Student: The site on this target, a DUF4417 domain-containing protein from Sharpea azabuensis, features an isoleucine set among arginines on a helix near the C-terminus. How does a 92-residue minibinder meet it?

The target sequence is: MFFMPDYSIFGDIQNYENHHRMGRAREVALWLTMENDSIVIPNIAAGSIRDLDYIFDGYEKVKVAGISTKSKLPKREDRELLQATIDEALIRMPALETFVVYDISADNRDADILFSGARENGIKVVIPDNSMKIRNRILKVRRETALVVV

The starting binder is: NPPPRLTINSRSMSKAEVLRRARDFFRSIGYSDSEARDILAVVEELAGPDASVAELITILAYAIIAMLQEQIEEGAEVRMILTKDGLTVEVN

Computed backbone of the complex, before any changes:
Amino acid sequence: MFFMPDYSIFGDIQNYENHHRMGRAREVALWLTMENDSIVIPNIAAGSIRDLDYIFDGYEKVKVAGISTKSKLPKREDRELLQATIDEALIRMPALETFVVYDISADNRDADILFSGARENGIKVVIPDNSMKIRNRILKVRRETALVVV
Amino acid sequence: NPPPRLTINSRSMSKAEVLRRARDFFRSIGYSDSEARDILAVVEELAGPDASVAELITILAYAIIAMLQEQIEEGAEVRMILTKDGLTVEVN
């Protein structure tokens, strides 16, 4: 499963990076809606380790790629395959500058671990908000916070 | 520029007015119109169509906490007071 926002990349990537200090999710949302009604980012997904042989075919010039962590974090085997996929993209996609990550977790802790190697290699990692992530953040606060009505 | 604040009175305000004020508050802390709308759509979904104004305000309070953790400057202080009569939020 991936999300793939319907857009094309005509925007100024520099503006995206210049807004970084305002919060990662907000900066990416601004970039994704800038000047274009729809934007298309190639997605990366592997169902097995064997898929890594071919899923990068044709992506030699891709600068911005989408990848989802949804459903992959609980099981060790899924998490290991996801990590291997990210690591292989760093090898097979020499033009890659940015990952756009569809993550639905309330915080970015697990995604930051998975993409730490990408960041160390100078790849921008952006984890935009989405309705599921917002929902999970609110629900986490509700579980962890006792509001006192006075 | 005055600091961001939200004041909601559950006894005198409709759900629509509560959501309108919340939208303005989210914009005042740096969210775009579309971002604020998306957050409030989630709040409405979580509250449900049959929620009282008080139930909506309670979900909104959780949403404000969740979203402020991502948006405000390090060192800023947030004061939130939730009563049976409403919600007050101040960011300093």
């Amino acid at each position: 499963m991936f999300f793939m926002p319907d857009y094309s990349i005509f925007g100024d990537i520099q503006n995206y990076e210049n807004h970084h200090r305002m919060g990662r999710a907000r900066e990416v949302a601004l970039w994704l809606t800038m000047e274009n009604d729809s934007i298309v980012i190639p997605n990366i997904a592997a169902g097995s380790i064997r898929d890594l042989d071919y899923i990068f075919d044709g992506y030699e010039k891709v600068k911005v790629a989408g990848i989802s962590t949804k459903s992959k974090l609980p099981k060790r085997e899924d998490r290991e395959l996801l990590q291997a996929t990210i690591d292989e993209a760093l090898i097979r996609m020499p033009a890659l500058e940015t990952f756009v990550v569809y993550d639905i977790s309330a915080d970015n802790r697990d995604a930051d671990i998975l993409f730490s190697g990408a960041r160390e290699n100078g790849i921008k990692v952006v984890i935009p908000d989405n309705s599921m992530k917002i929902r999970n953040r609110i629900l986490k606060v509700r579980r962890e916070t006792a509001l006192v009505v006075v | 520029n005055p600091p961001p604040r939200l004041t909601i009175n559950s006894r005198s305000m409709s759900k629509a007015e509560v959501l309108r004020r919340a939208r303005d508050f989210f914009r005042s802390i740096g969210y775009s119109d579309s971002e604020a709308r998306d957050i409030l759509a989630v709040v409405e979904e979580l509250a449900g169509p049959d929620a009282s104004v008080a139930e909506l305000i309670t979900i909104l309070a959780y949403a404000i906490i969740a979203m402020l953790q991502e948006q405000i400057e390090e060192g800023a202080e947030v004061r939130m007071i939730l009563t049976k009569d409403g919600l007050t939020v101040e960011v300093n």

Tutor: The structures and binding effects here are all computed, and only experiments could confirm them. That isoleucine is I138. Binder helices 2 and 3 lie against the target helix, with V42, L46, A63 and A66 covering the stretch from S131 to V141. Binder Y62 reaches toward the target's tail, and strand 2 runs alongside it. This design is the current lead until a variant outranks it.

Student: What happens with E35N/Y62R?

Tutor: It ranks far lower. In the current lead, Y62 on helix 3 rests against target V141, R142 and L147, while E35 on helix 2 grazes R26. The variant has no reliable pose. Arginine replaces a broad ring with a positive charge near R142, a plausible problem, though E35N may contribute.

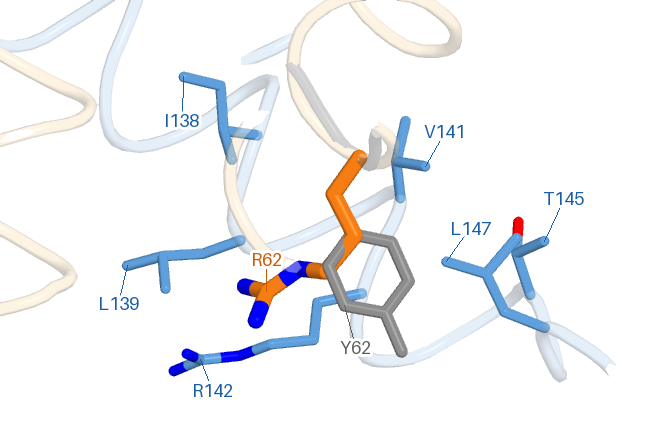
Y62R near target V141, R142 and L147, with the old side chain gray, the new one orange and target residues blue. Here and below, any dashes link polar atoms that lie close in one sampled model; the text follows the consensus of the predictions, so the two can differ.

Student: And V42E/L82W?

Tutor: The ranking hardly moves, so the current lead stays. On helix 2, E42 keeps valine's contacts with target S131, I134 and R135 and adds a salt bridge to R135. On strand 2, W82 only brushes T145, losing leucine's packing on L147 and V149 and its backbone hydrogen bond to V150. The pose shifts: binder Y62 trades L147 for T145, and A66 leaves I138 and V141. Gains and losses may cancel.

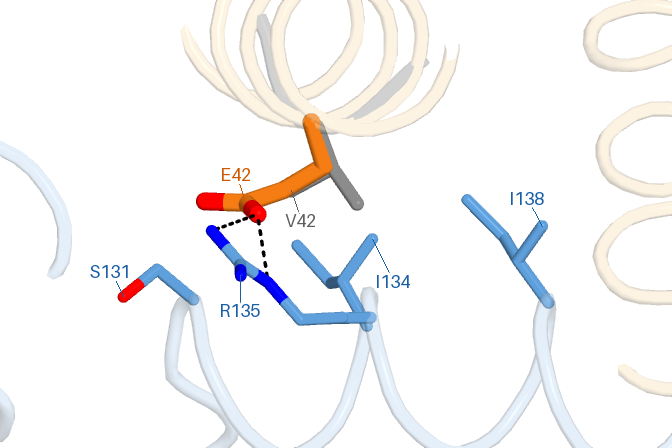
V42E beside target S131, I134, R135 and I138.

Student: What about L46M/A63G?

Tutor: That variant ranks much lower. L46 on helix 2 normally sits against target R135, I138 and L139, and A63 on helix 3 also touches I138. No convincing complex emerges. Methionine is more flexible than leucine, and glycine removes a methyl group and tends to weaken helices, so either could loosen the fit around I138.

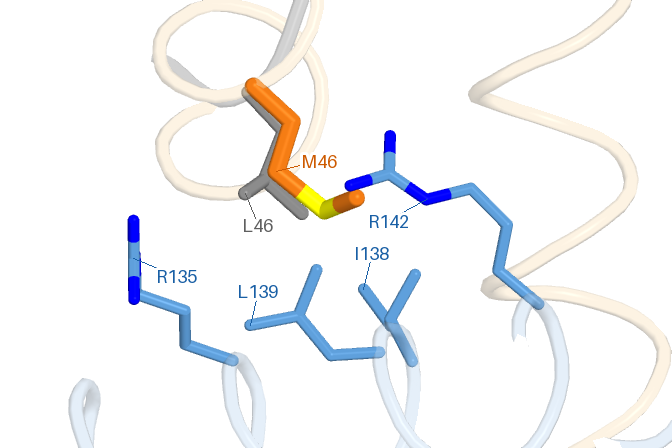
L46M among target R135, I138, L139 and R142.

Student: How does I59R/K84Y fare?

Tutor: Far lower, with no dependable pose. I59 on helix 3 only skims target R142, and the loop residue K84 skims V149 and V150. Such light contacts explain little, although a new arginine near R142 might be repelled.

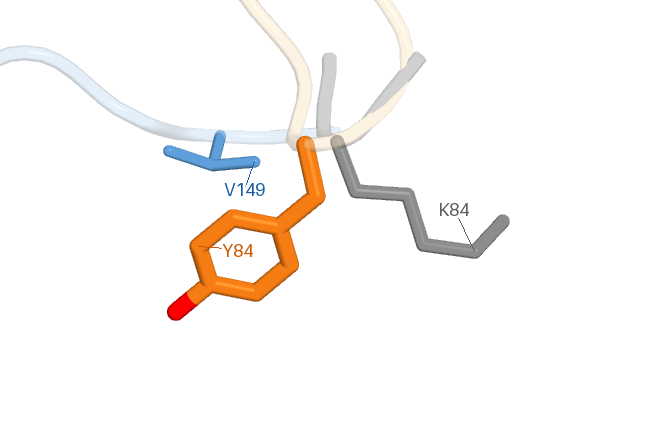
K84Y next to target V149.

Student: Suppose the edits are I39M/I65T.

Tutor: The design ranks lower. M39 on helix 2 grazes target I134 as isoleucine does, and T65 on helix 3 still meets V141. In a shifted pose, binder E45 gains a salt bridge to R135 while E70 stops packing on R137. The smaller, more polar threonine may suit V141 less well, but its effect isn't isolated.

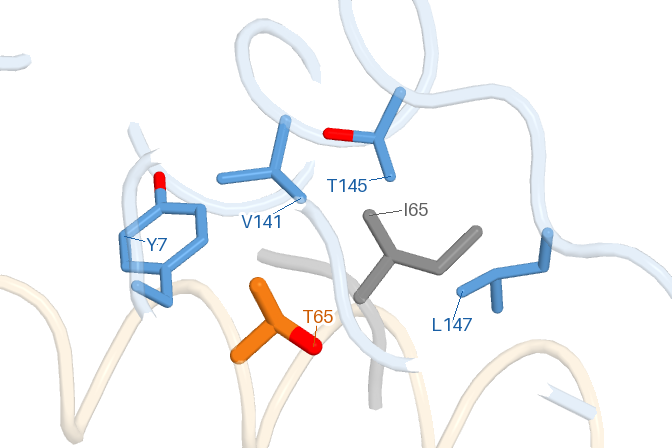
I65T with target Y7, V141, T145 and L147.

Student: Where does A63L/E70M land?

Tutor: Far below the current lead. Both positions are on helix 3, where A63 touches target I138, and E70 lies against R137 and forms a salt bridge with it. The prediction finds no settled arrangement. Leucine may crowd I138, and methionine cannot pair with a charge.

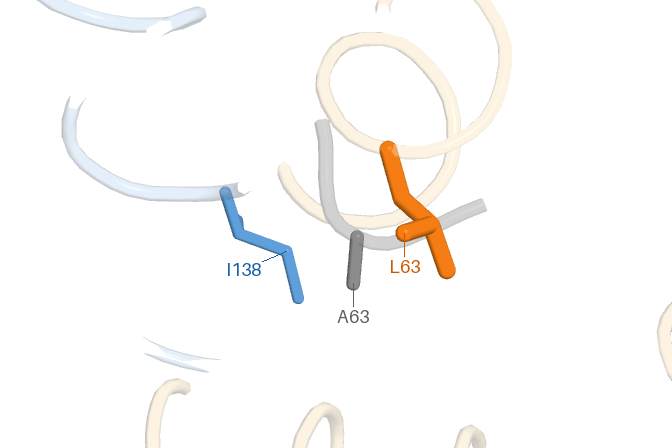
A63L beside target I138.

Student: What comes of A66V/T83P?

Tutor: It ranks lower. V66 on helix 3 keeps alanine's contacts with target R137, I138 and V141, but P83 on strand 2 loses threonine's contact with V150. The binder moves, separating its V42 from I134, E70 from R137 and L82 from V149. Proline may distort the strand, or valine's extra bulk may nudge the helix.

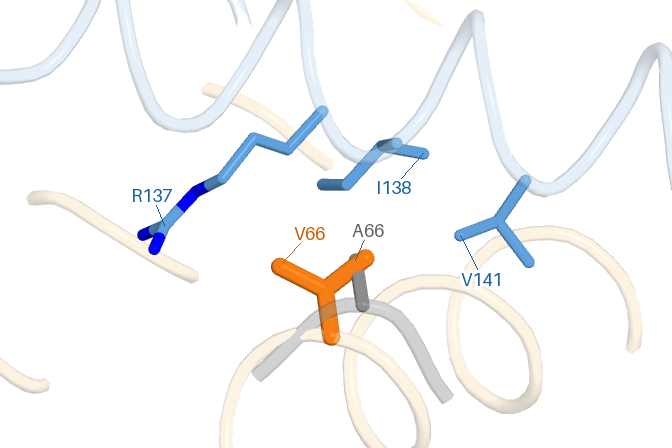
A66V against target R137, I138 and V141.

Student: And V42N/V43Q, side by side on helix 2?

Tutor: The ranking falls sharply. V42 contacts target S131, I134 and R135, and V43 just reaches I138, whereas the variant has no clear placement. Polarity at 42 is an incomplete explanation, since glutamate keeps those contacts. Asparagine's weak helix preference, or losing both valines together, could be responsible.

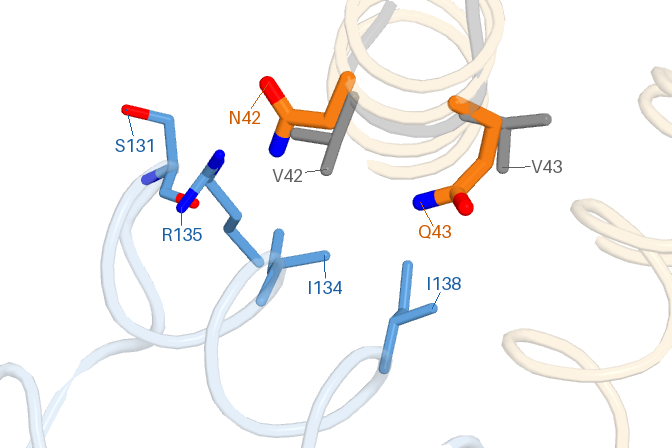
V42N/V43Q near target S131, I134, R135 and I138.

Student: How about Y62F/A63I?

Tutor: This pair ranks far lower, and its pose is uncertain. Phenylalanine keeps the ring that meets target V141, R142 and L147 but drops the hydroxyl. Isoleucine puts a branched side chain where alanine already touches I138. Crowding is plausible, though either edit could matter.

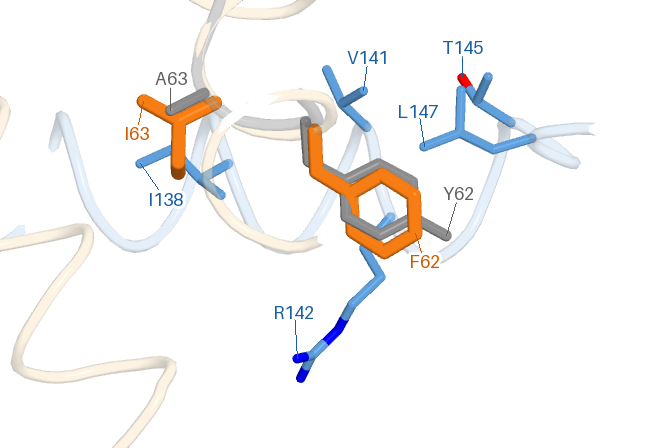
Y62F/A63I facing target I138, V141, R142 and L147.

Student: What if Y62F comes as E45A/Y62F?

Tutor: That also ranks far lower, with no trustworthy pose. E45 on helix 2 has only a glancing contact with target R135. The shared Y62F edit suggests that the hydroxyl matters, but the contacts show no hydrogen bond for it, and removing a negative charge near R135 could also hurt.

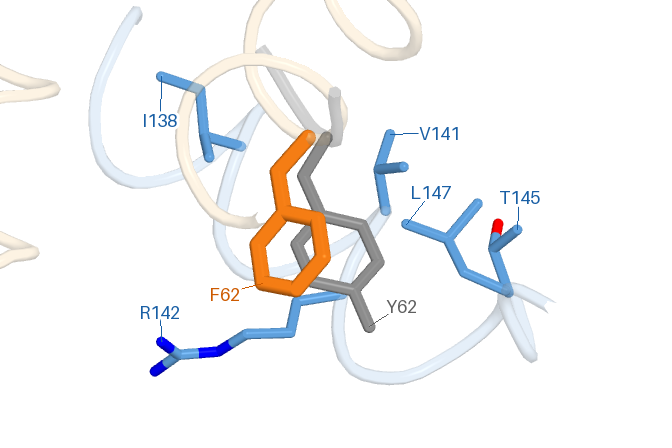
Y62F beside target V141, R142, T145 and L147.

Student: What does V53T/L82I do?

Tutor: It ranks higher and becomes the current lead. Position 53 on helix 3 has no lasting target contact with either side chain. I82 keeps the packing on target L147 and the backbone hydrogen bond to V150, but gives up V149. Isoleucine favors strands and may steady this pairing, although no added contact explains the gain and V53T could contribute.

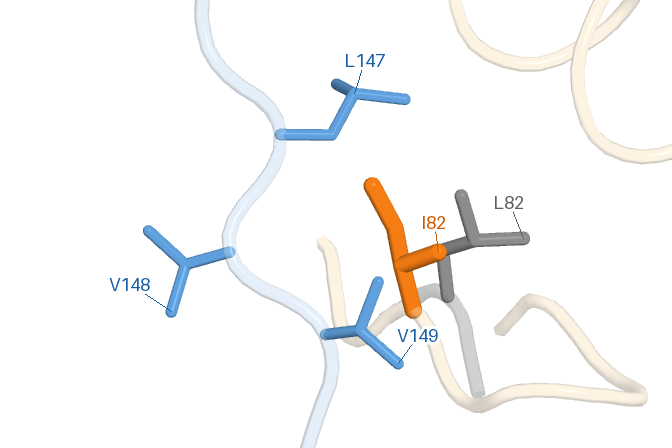
L82I alongside target L147, V148 and V149.

Student: Building on that, what about Y31E/D33K?

Tutor: It ranks much lower, without a credible pose. Neither Y31, in a loop, nor D33, on helix 2, consistently touches the target in the current lead, so contacts don't explain this. Losing the ring or changing the local charges might disturb the binder's own structure.

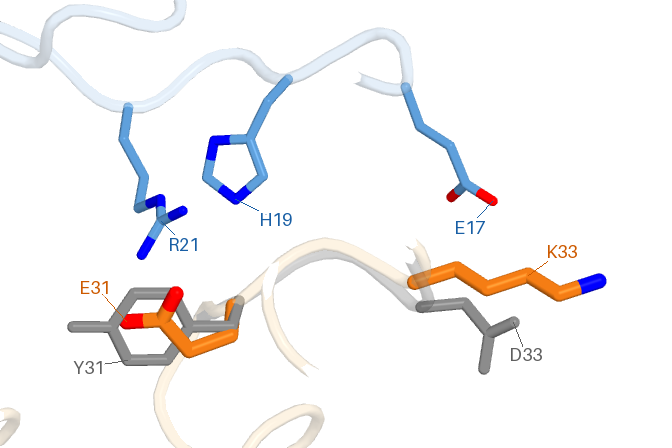
Y31E/D33K near target E17, H19 and R21.

Student: And S34H/A63L?

Tutor: Far lower again, with the placement unresolved. S34 on helix 2 has no stable target contact here, while A63 touches target I138. Glycine, leucine and isoleucine at 63 all accompany steep drops, which suggests an alanine-sized space, though each comes with another edit.

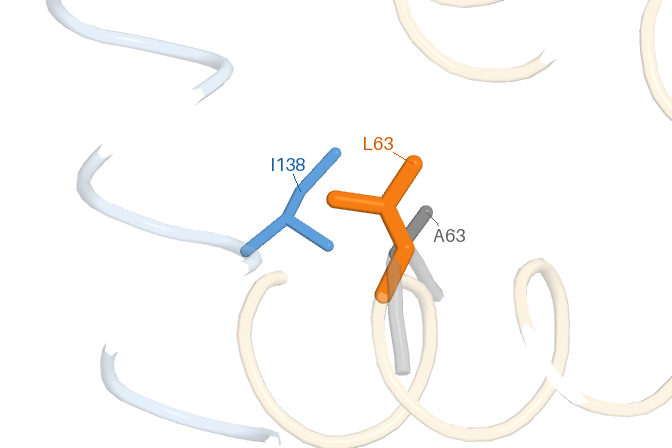
A63L next to target I138.

Student: How does I29V/Q71R compare?

Tutor: It ranks higher, so the current lead now carries these edits along with V53T/L82I. Position 29 on helix 1 makes no steady target contact before or after. Q71 on helix 3 rests on target R24 in the previous lead, but R71 has no lasting partner, and the pose shifts. The benefit may come from that repositioning, since neither new side chain accounts for it directly.

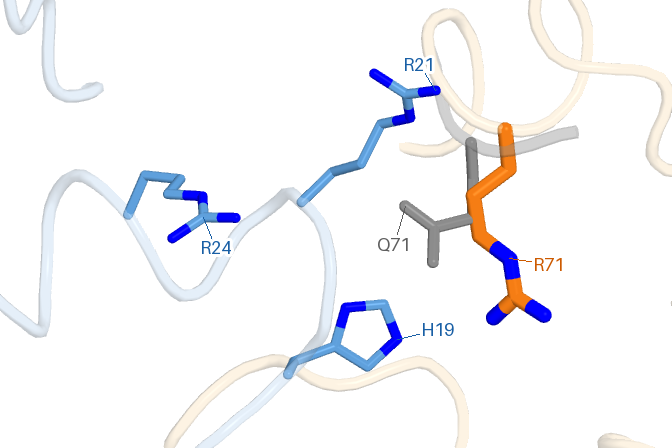
Q71R with target H19, R21 and R24.

Student: What is the result for E35R/E74I?

Tutor: The variant ranks lower. In the current lead, E35 packs against target R26 and forms a salt bridge with it. R35 loses both and merely brushes D129, N130 and I134. Position 74 on helix 3 has no regular target contact either way, so the charge reversal is the likelier cause.

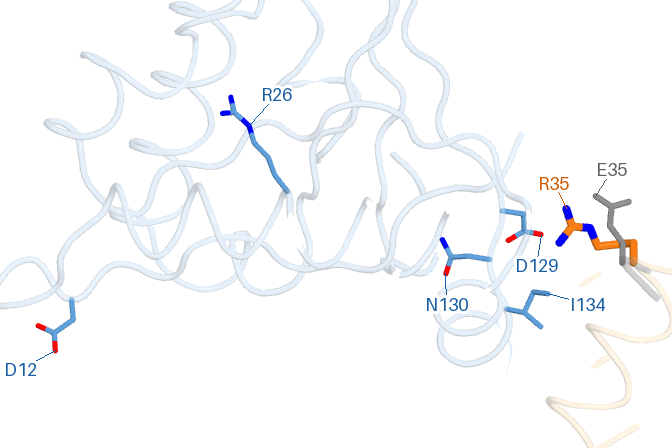
E35R among target R26, D129, N130 and I134.

Student: What about V29N/Y62M?

Tutor: It ranks far lower and yields no reliable complex. Methionine lacks tyrosine's flat surface for target V141, R142 and L147. V29 has no steady target contact, but asparagine there could destabilize helix 1.

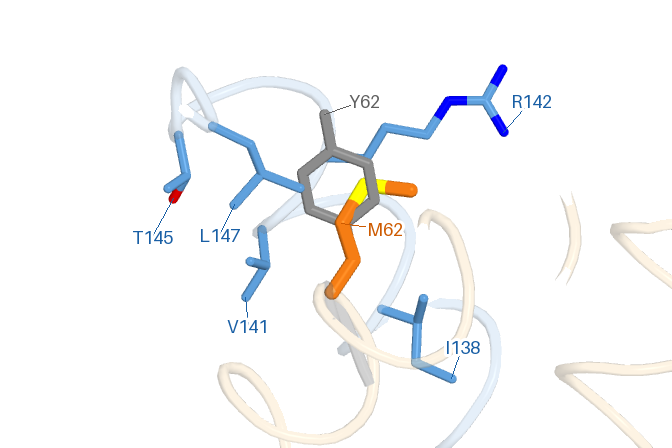
Y62M near target V141, R142 and L147.

Student: And S34N/I65W?

Tutor: The ranking drops steeply, and no firm pose remains. In the current lead, S34 hydrogen-bonds to target D12, and I65 lies against V141. Asparagine may not reproduce serine's geometry, and tryptophan may be too large beside V141.

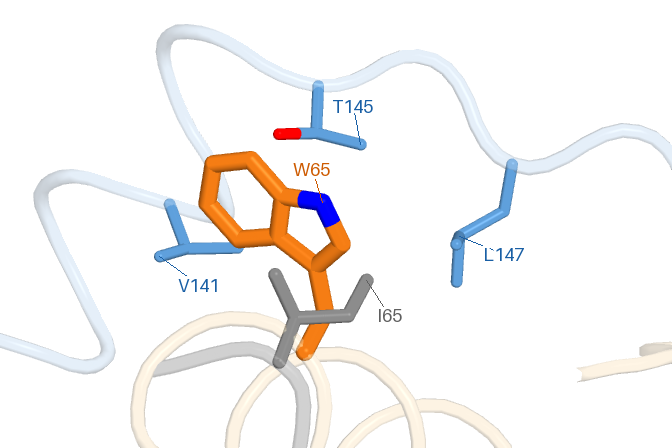
I65W beside target V141, T145 and L147.

Student: How does E35Q/E70D turn out?

Tutor: It ranks far lower, with no well-defined pose. Glutamine keeps roughly the shape of E35 but cannot form its salt bridge to target R26. E70 no longer contacts the target steadily in the current lead, though aspartate may weaken helix 3. Every variant that removes the negative charge at 35 falls, consistent with that charge being useful.

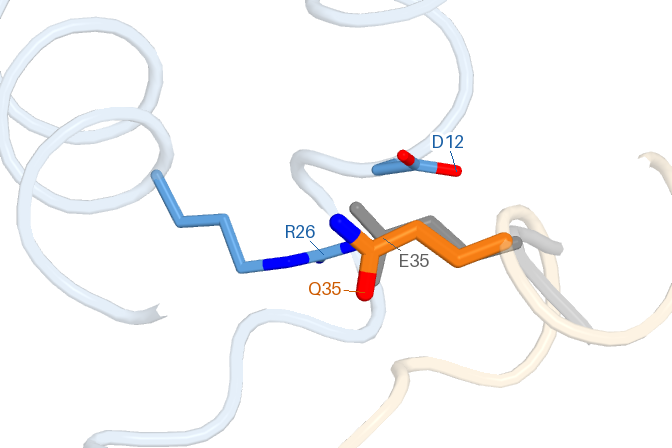
E35Q near target D12 and R26.

Student: Which design is best overall?

Tutor: The one carrying I29V/V53T/Q71R/L82I, which ranks far higher than the start and has a confidently predicted interface.

Its sequence is: NPPPRLTINSRSMSKAEVLRRARDFFRSVGYSDSEARDILAVVEELAGPDASTAELITILAYAIIAMLQERIEEGAEVRMIITKDGLTVEVN

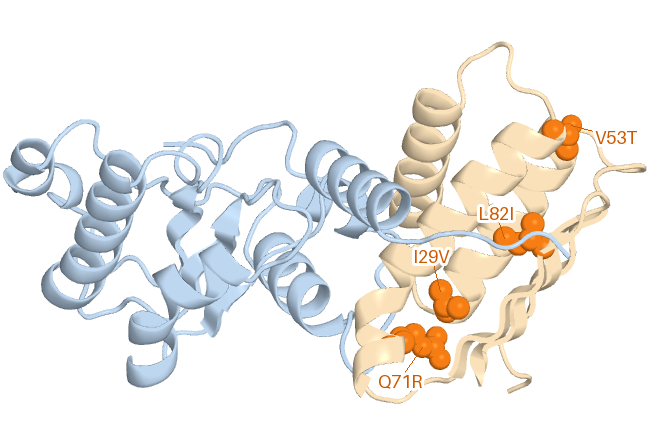
The final complex, with the target pale blue, the binder pale orange and side chains that differ from the start as orange spheres.

Student: So what does this target want from a binder?

Tutor: The predictions favor close nonpolar packing along the target helix: binder V42 and M67 at I134, L46 at I138 and L139, alanines at 63 and 66 against I138, and I65 at V141. They favor tyrosine at 62, spanning V141, R142 and L147. At the target's tail, they favor a strand with I82 against L147 and backbone-bonded to V150, and T83 touching V150.

Around that core, binder E35 and E45 pair with target R26 and R135, S34 hydrogen-bonds to D12, and residues 31 to 33 rest on M22 and N15.

The predictions argue against replacing Y62, resizing A63, adding bulk at 65 or 66, putting proline in the strand, or removing the acid at 35. Because the edits come in pairs, each of these preferences remains an inference.